Ranking minibinder variants against PurS

The target is the bacterial phosphoribosylformylglycinamidine synthase subunit PurS.

Target sequence: MTFDIIVNVALKDAILDPAGQSTAKVLRNMGYPVQDVRIGKQIKLQVTAESLNDAKEKARQMAEKLLANPVMETYDIVVRES

Starting minibinder: SAEEEEIRRRFTEEDFKQFLQRTKDIKEILAGLIQSLVDNAGGKKDKKFYKRLKKDFIKLFDKRISDYEKALESGSKEAMPRALIRKQ

This is the structural model for those sequences.
């Protein structure tokens, strides 16, 4: 069975995001009422797996091993059958 | 916080180098987007405004990158997480 996976990766809340801070300042200077900006990444992939639970476990392993830095980043995973 | 303590405990120099490179990569992308505002400005006043926004944006980024590079060069295990962690 084939599953679509979305991995959303963000900095942990404790980590300062200079890109977010600079972006927020630019947007405020343009007149937008922005309070906080955090920049992350979304990784979309497709896997072959035995079940929904198997696909979720594969996604978690890929996130921990490669797609996110486990010290500095957090992630969430969305999985659905294709 | 518990999250801050976990980061300090697990944190390595390689993690810091990855974060520094992330900061540089995002700077280039965002500076390019602001440059598009400069390039597409409809008049001299708008062009000057967007050029100033870009300059100020780069100045803030470069100051932060410099602070990170100094922390890395120091070799201090305390300097790198101190530069990295939000003060809230």
């Amino acid at each position: 069975m084939t599953f679509d996976i979305i991995v959303n990766v963000a900095l942990k809340d404790a980590i300062l995001d200079p890109a977010g801070q600079s972006t927020a300042k630019v947007l405020r200077n343009m007149g937008y009422p922005v309070q906080d900006v955090r920049i992350g990444k979304q990784i979309k992939l497709q896997v072959t797996a035995e079940s929904l639970n198997d696909a979720k476990e594969k996604a978690r392993q890929m996130a921990e091993k490669l797609l996110a830095n486990p010290v500095m980043e957090t992630y969430d995973i969305v999985v659905r059958e294709s | 916080s518990a999250e801050e303590e976990e980061i300090r405990r697990r944190f390595t120099e390689e993690d810091f180098k990855q974060f520094l490179q992330r900061t540089k990569d995002i700077k280039e992308i965002l500076a390019g987007l602001i440059q598009s505002l400069v390039d597409n400005a409809g008049g001299k006043k708008d062009k000057k405004f967007y050029k100033r926004l870009k300059k100020d944006f780069i100045k803030l980024f470069d100051k932060r990158i410099s602070d990170y590079e100094k922390a890395l060069e120091s070799g201090s295990k305390e300097a790198m997480p101190r530069a990295l962690i939000r003060k809230q």

All the structures and binding outcomes described here are computed, and none has been measured.

1. Arg10, in the binder's first helix, touches target Val71 and lies near the like charge of target Lys12. With the starting design as the reference, what does R10E do?

Prediction: The rank is about the same, and the reference stays. Glu10 keeps the Val71 contact, and binder Arg64 gains a hydrogen bond to target Gln21. The repulsion from Lys12 apparently costs little.

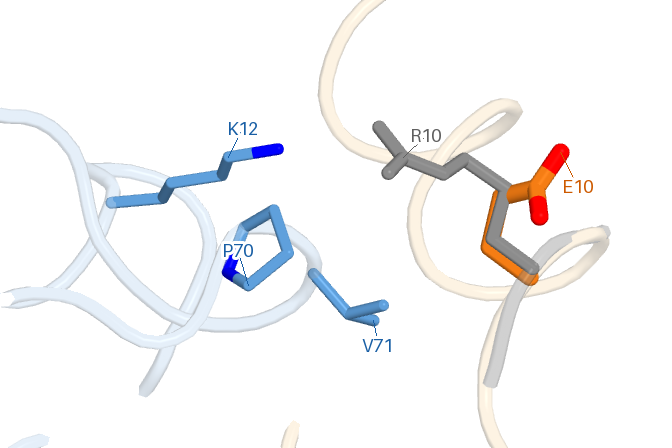
R10E with target Lys12, Pro70 and Val71, showing the old side chain in gray, the new one in orange and target residues in blue. Only one of the repeated predictions is pictured each time, with dashes for its possible hydrogen bonds; some don't hold up in repeat predictions, and the text doesn't count them.

2. Phe61, in the binder's third helix, rests against Ala19 and Ser22 on a target helix. How does F61M fare?

Prediction: It ranks far better and becomes the reference. Met61 touches the same residues, so the contacts alone do not explain the gain. A flexible, unbranched side chain may fit against these small residues more easily than a rigid ring.

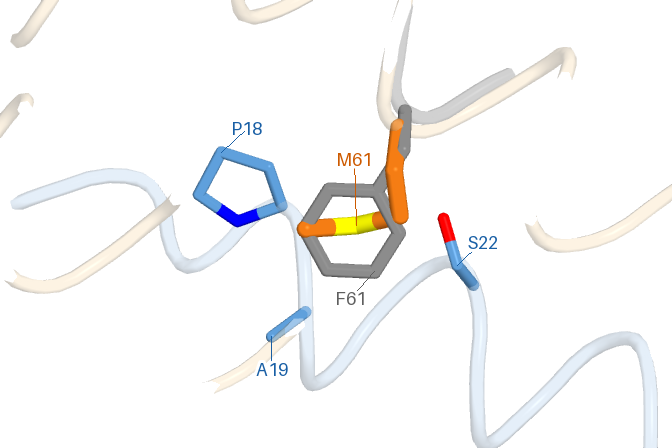
F61M with target Pro18, Ala19 and Ser22.

3. One turn along, binder Arg64 lies against target Leu16 and Pro18. What follows from R64Y?

Prediction: Predicted affinity increases, and the edit is carried forward. Tyr64 keeps those partners and also reaches target Gln21. An aromatic ring probably covers the nonpolar leucine and proline better than a charged side chain does.

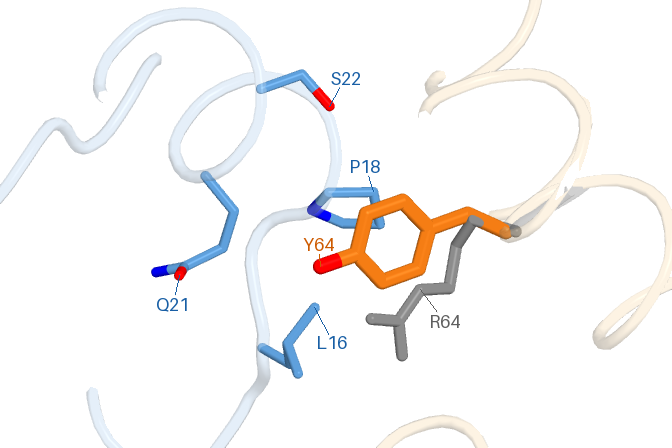
R64Y with target Leu16, Pro18, Gln21 and Ser22.

4. Phe11, in a binder loop, touches target Met72, while Ile26, in the binder's second helix, meets target Ala19 and Ile39. How does F11L/I26L compare?

Prediction: The pair ranks better and becomes the reference. Binder Leu11 contacts target Val71 as well as Met72, and Leu26 keeps the isoleucine's partners. Leucine's shape may suit either hydrophobic patch, but this round cannot divide the credit.

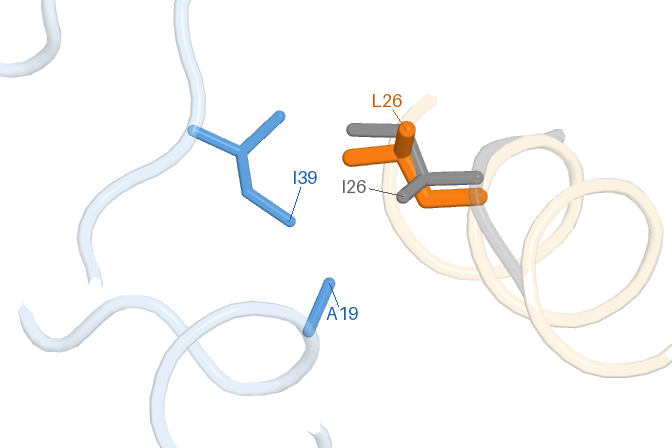
I26L with target Ala19 and Ile39.

5. Ile7, in the binder's first helix, sits against target Lys12 and Ile15. What is the effect of I7L?

Prediction: The variant is roughly level with the reference and is not kept. Leu7 retains only Ile15, and binder Leu11 loses touch with target Val71. The lost contacts seem to contribute little.

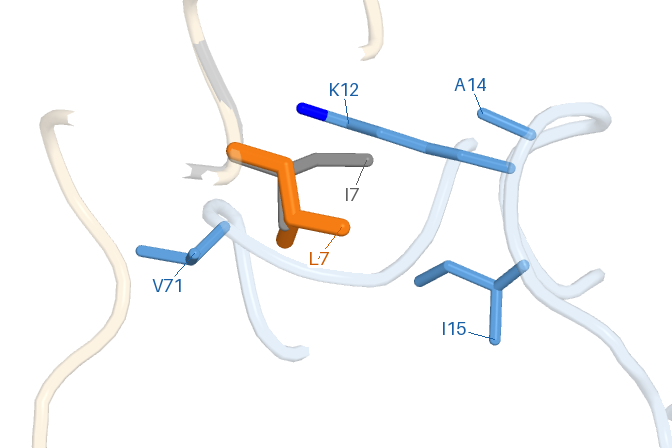
I7L with target Lys12, Ala14, Ile15 and Val71.

6. Binder Leu26 spans Ala19 on a target helix and Ile39 on a target strand. Where does L26V rank?

Prediction: It comes out behind in the prediction, so Leu26 stays. Val26 still touches the same residues, but being shorter it probably fills the space between them less completely.

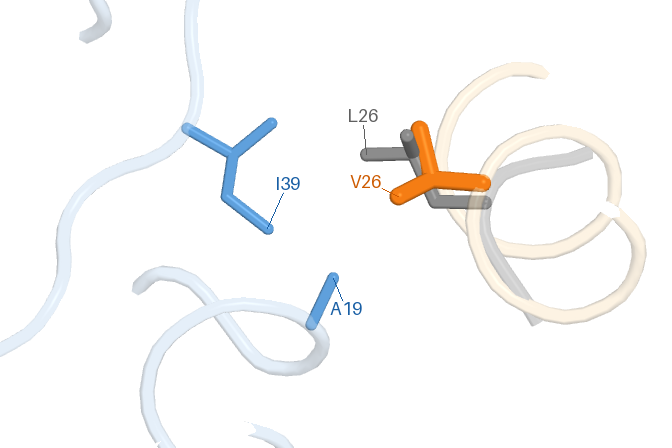
L26V with target Ala19 and Ile39.

7. The binder's loop residue Leu11 contacts target Val71 and Met72, and Phe49 in its third helix leans on target Met30. What happens with L11R/F49D?

Prediction: The result is a large predicted loss, and the reference stands. Neither Arg11 nor Asp49 stays in contact with the target. Binder Glu3 also loses its contact with target Lys12 and its hydrogen bonds to the target backbone. New contacts from binder Asp15 to target Asn69 and from binder Phe16 to target Met72 do not compensate. Charged side chains probably suit these nonpolar patches poorly, though either edit could account for most of the loss.

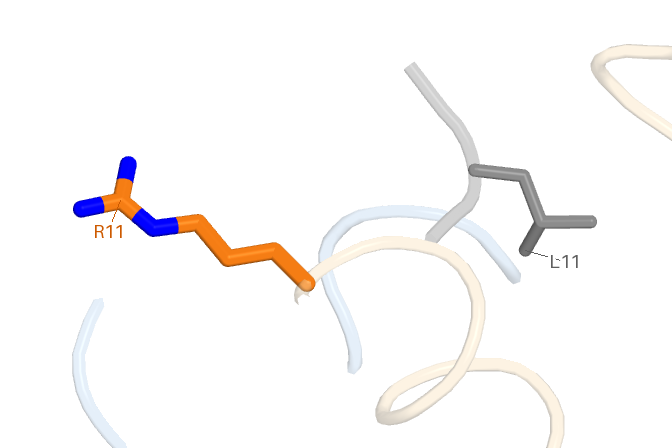
L11R, with the old binder superimposed on the new pose.

8. Leu84, in the binder's fourth helix, touches target Ile15 and Met72, and its backbone hydrogen bonds to that of target Leu16. How does L84A fare?

Prediction: Predicted affinity is essentially unchanged, and the reference keeps leucine. Ala84 gives up the side-chain contacts but retains the backbone bond, while binder Asp15 loses contact with Met72. The bulk of this leucine appears dispensable.

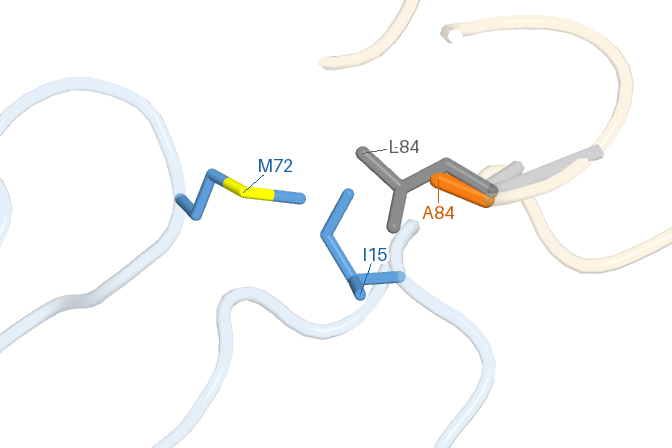
L84A with target Ile15 and Met72.

9. Binder Arg10 still sits beside target Val71 and close to target Lys12. What does R10E do in the present reference?

Prediction: It again ranks about the same and is set aside. Glu10 touches Val71, and binder Glu6 forms a salt bridge with Lys12. Charge pairing here seems to be worth little, perhaps because water screens it.

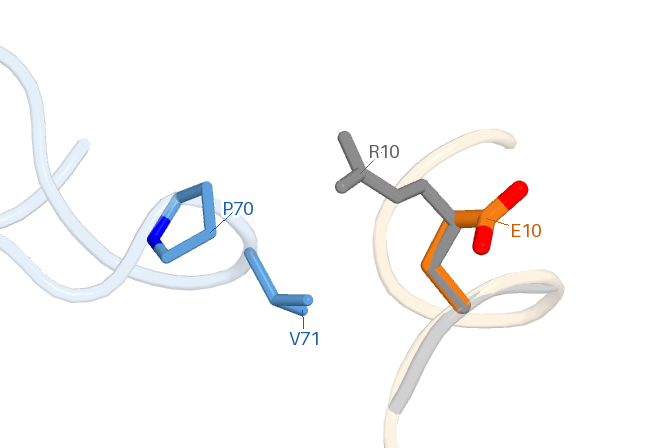
R10E with target Pro70 and Val71.

10. Glu3, early in the binder's first helix, touches target Lys12 and Ala14 and hydrogen bonds to the backbone of target Asp13 and Ala14. What comes of E3D?

Prediction: There is no clear predicted gain or loss, so Glu3 remains. The shorter Asp3 reaches only Lys12, and binder Ile7 and Arg10 are no longer close to that lysine. This suggests that the hydrogen bonds from Glu3 are not essential.

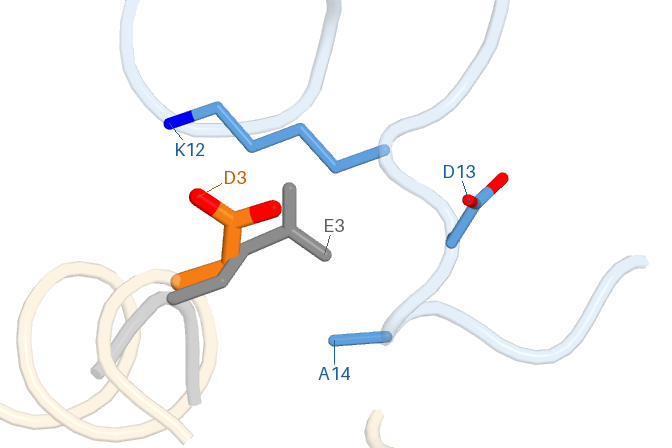
E3D with target Lys12, Asp13 and Ala14.

11. Leu30, in the binder's second helix, only grazes target Ala19, Thr23 and Ile39. How does L30I compare?

Prediction: The two designs rank about equally, and the reference is retained. Ile30 brushes the same residues just as lightly, so moving the side chain's branch probably alters little at the interface.

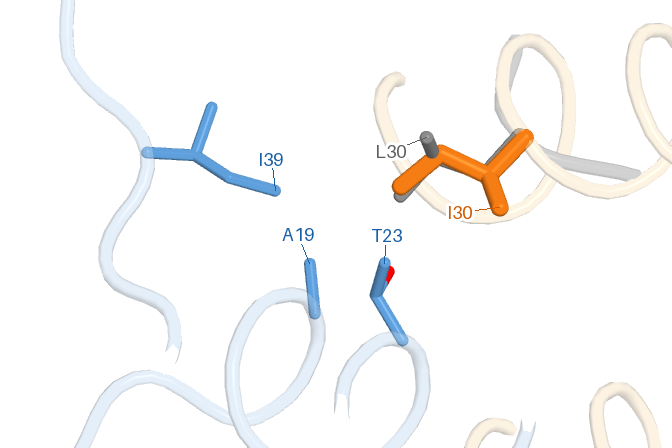
L30I with target Ala19, Thr23 and Ile39.

12. Tyr68, in the binder's third helix, rests on target Pro18. What is the effect of Y68G?

Prediction: The rank hardly moves, and the edit is not adopted. Gly68 makes no lasting contact with the target, and binder Phe19 parts from target Leu11. The ring may be expendable because other binder residues, including Tyr64, also cover Pro18.

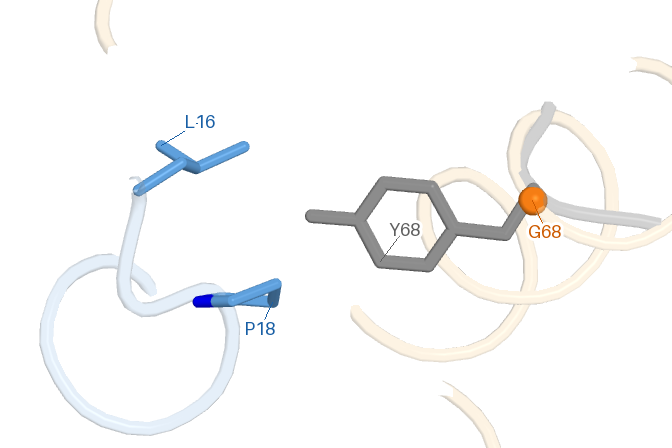
Y68G with target Leu16 and Pro18.

13. Binder Glu3 engages the target loop from Lys12 to Ala14, and binder Leu26 meets target Ala19 and Ile39. Where does E3Y/L26F rank?

Prediction: It ranks worse, and neither edit is kept. Tyr3 touches target Lys12 and Thr74 but lacks the hydrogen bonds to the loop, while Phe26 keeps the leucine's partners. Among other shifts, binder Leu30 reaches target Thr23 and binder Asp15 loses target Met72. Since round 10 shed the same hydrogen bonds without clear cost, crowding by Phe26 is a plausible cause, although Tyr3 cannot be ruled out.

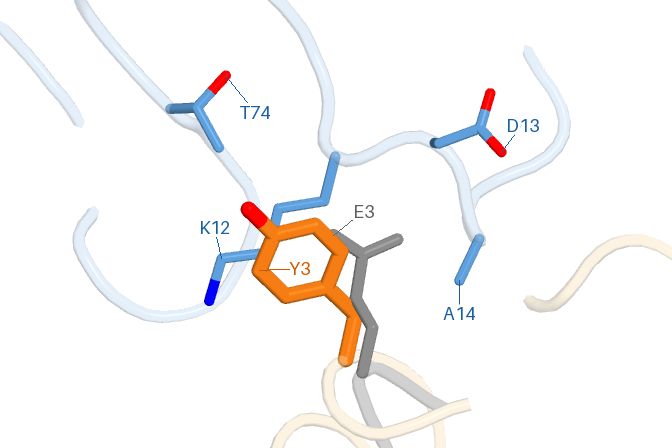
E3Y with target Lys12, Asp13, Ala14 and Thr74.

14. Binder Leu26 and Met61 both touch target Ala19, with the former also meeting target Ile39 and the latter target Ser22. What does L26M/M61S do?

Prediction: Predicted affinity decreases, leaving the reference in place. Met26 keeps the same partners, whereas Ser61 trades the methionine's packing for a hydrogen bond to Ser22. Binder Leu30 and Leu60 pick up target Ala19 and Lys25 respectively, and binder Leu37 loses target Met30. A small polar serine may leave Ala19 poorly covered, but neither edit is tested alone.

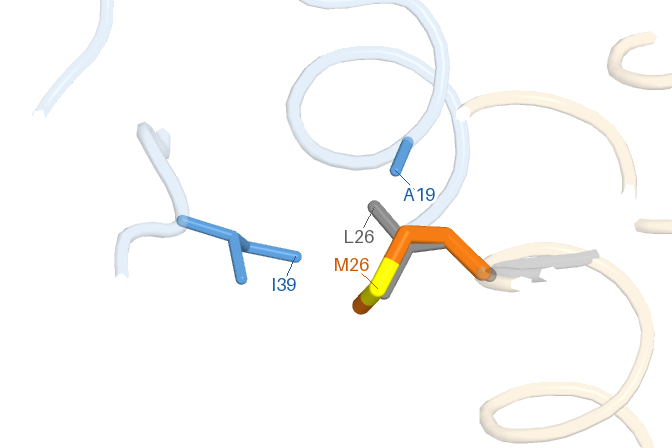
L26M with target Ala19 and Ile39.

15. Binder Tyr68 lies against target Pro18. What happens when Y68F removes its hydroxyl?

Prediction: The variant ranks alongside the reference, which keeps tyrosine. Phe68 touches target Leu16 as well as Pro18. With glycine also tolerated, this side chain seems to have little influence.

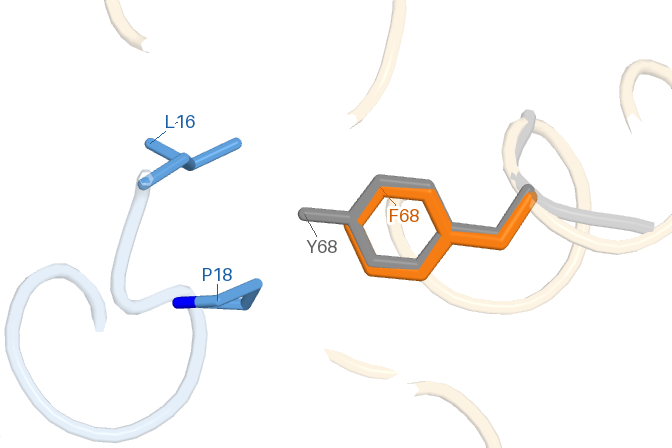
Y68F with target Leu16 and Pro18.

16. Asp15, in the binder's second helix, hydrogen bonds to target Asn69 and touches target Val71 and Met72. How does D15W fare?

Prediction: It brings a predicted loss and is dropped. Trp15 lies along target Asn69, Pro70 and Val71, without the hydrogen bond or the Met72 contact. Binder Ile7 also loses target Lys12, and binder Leu11 loses Val71. The bulky ring probably sacrifices a useful polar interaction and displaces its neighbours.

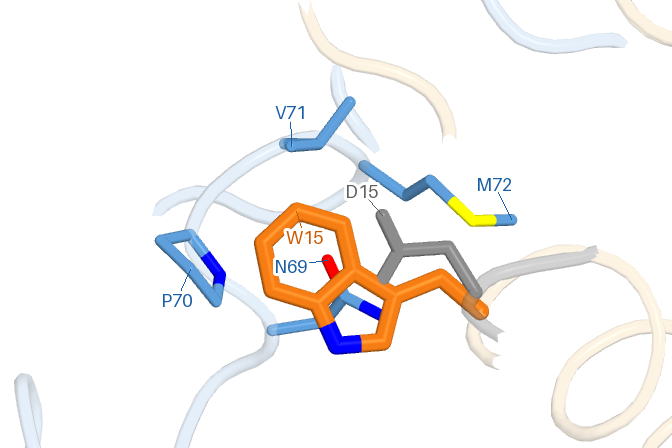
D15W with target Asn69, Pro70, Val71 and Met72.

The best design overall is the reference from round 4, carrying F11L/I26L/F61M/R64Y. It ranks far better than the start, and its interface is predicted with confidence.

Final sequence: SAEEEEIRRRLTEEDFKQFLQRTKDLKEILAGLIQSLVDNAGGKKDKKFYKRLKKDFIKLMDKYISDYEKALESGSKEAMPRALIRKQ

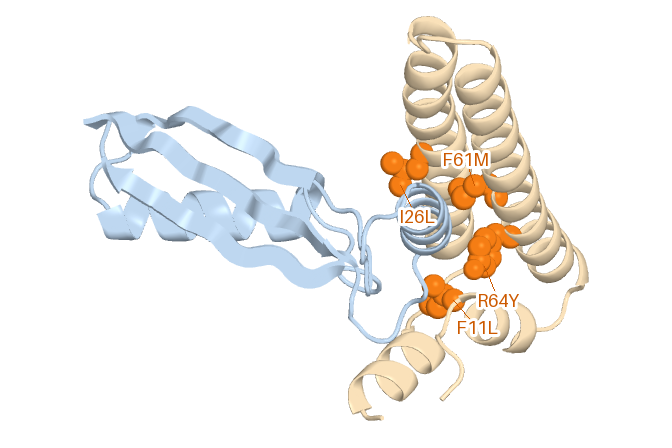
The final complex, with the target in pale blue, the binder in pale orange and side chains that differ from the start as orange spheres.

The predictions favor well-fitted nonpolar side chains against target Leu16, Pro18, Ala19, Ser22 and Ile39. The clearest preferences on the binder are methionine over phenylalanine at 61, tyrosine over arginine at 64 and leucine over valine at 26. Facing the target loop from Asn69 to Met72, they favor a small hydrogen-bonding aspartate at binder position 15. Paired edits also suggest keeping leucine at binder position 11 for that loop, and a hydrophobic residue at 49 for target Met30.

Binder Phe19 covers target Leu11, Ile15, Pro18 and Met72, binder Arg22 forms a salt bridge with target Asp17, and the backbones of binder Leu84 and Arg86 pair with target Leu16 and Ala14. These features look central in the model, but no round tests them directly. Binder positions 3, 7, 10, 30, 68 and 84 tolerate the single edits tried.

On the binder, the predictions advise against valine at 26 and tryptophan at 15. With less certainty about each individual edit, they also disfavor charges at 11 and 49, Tyr3 combined with Phe26, and Met26 combined with Ser61.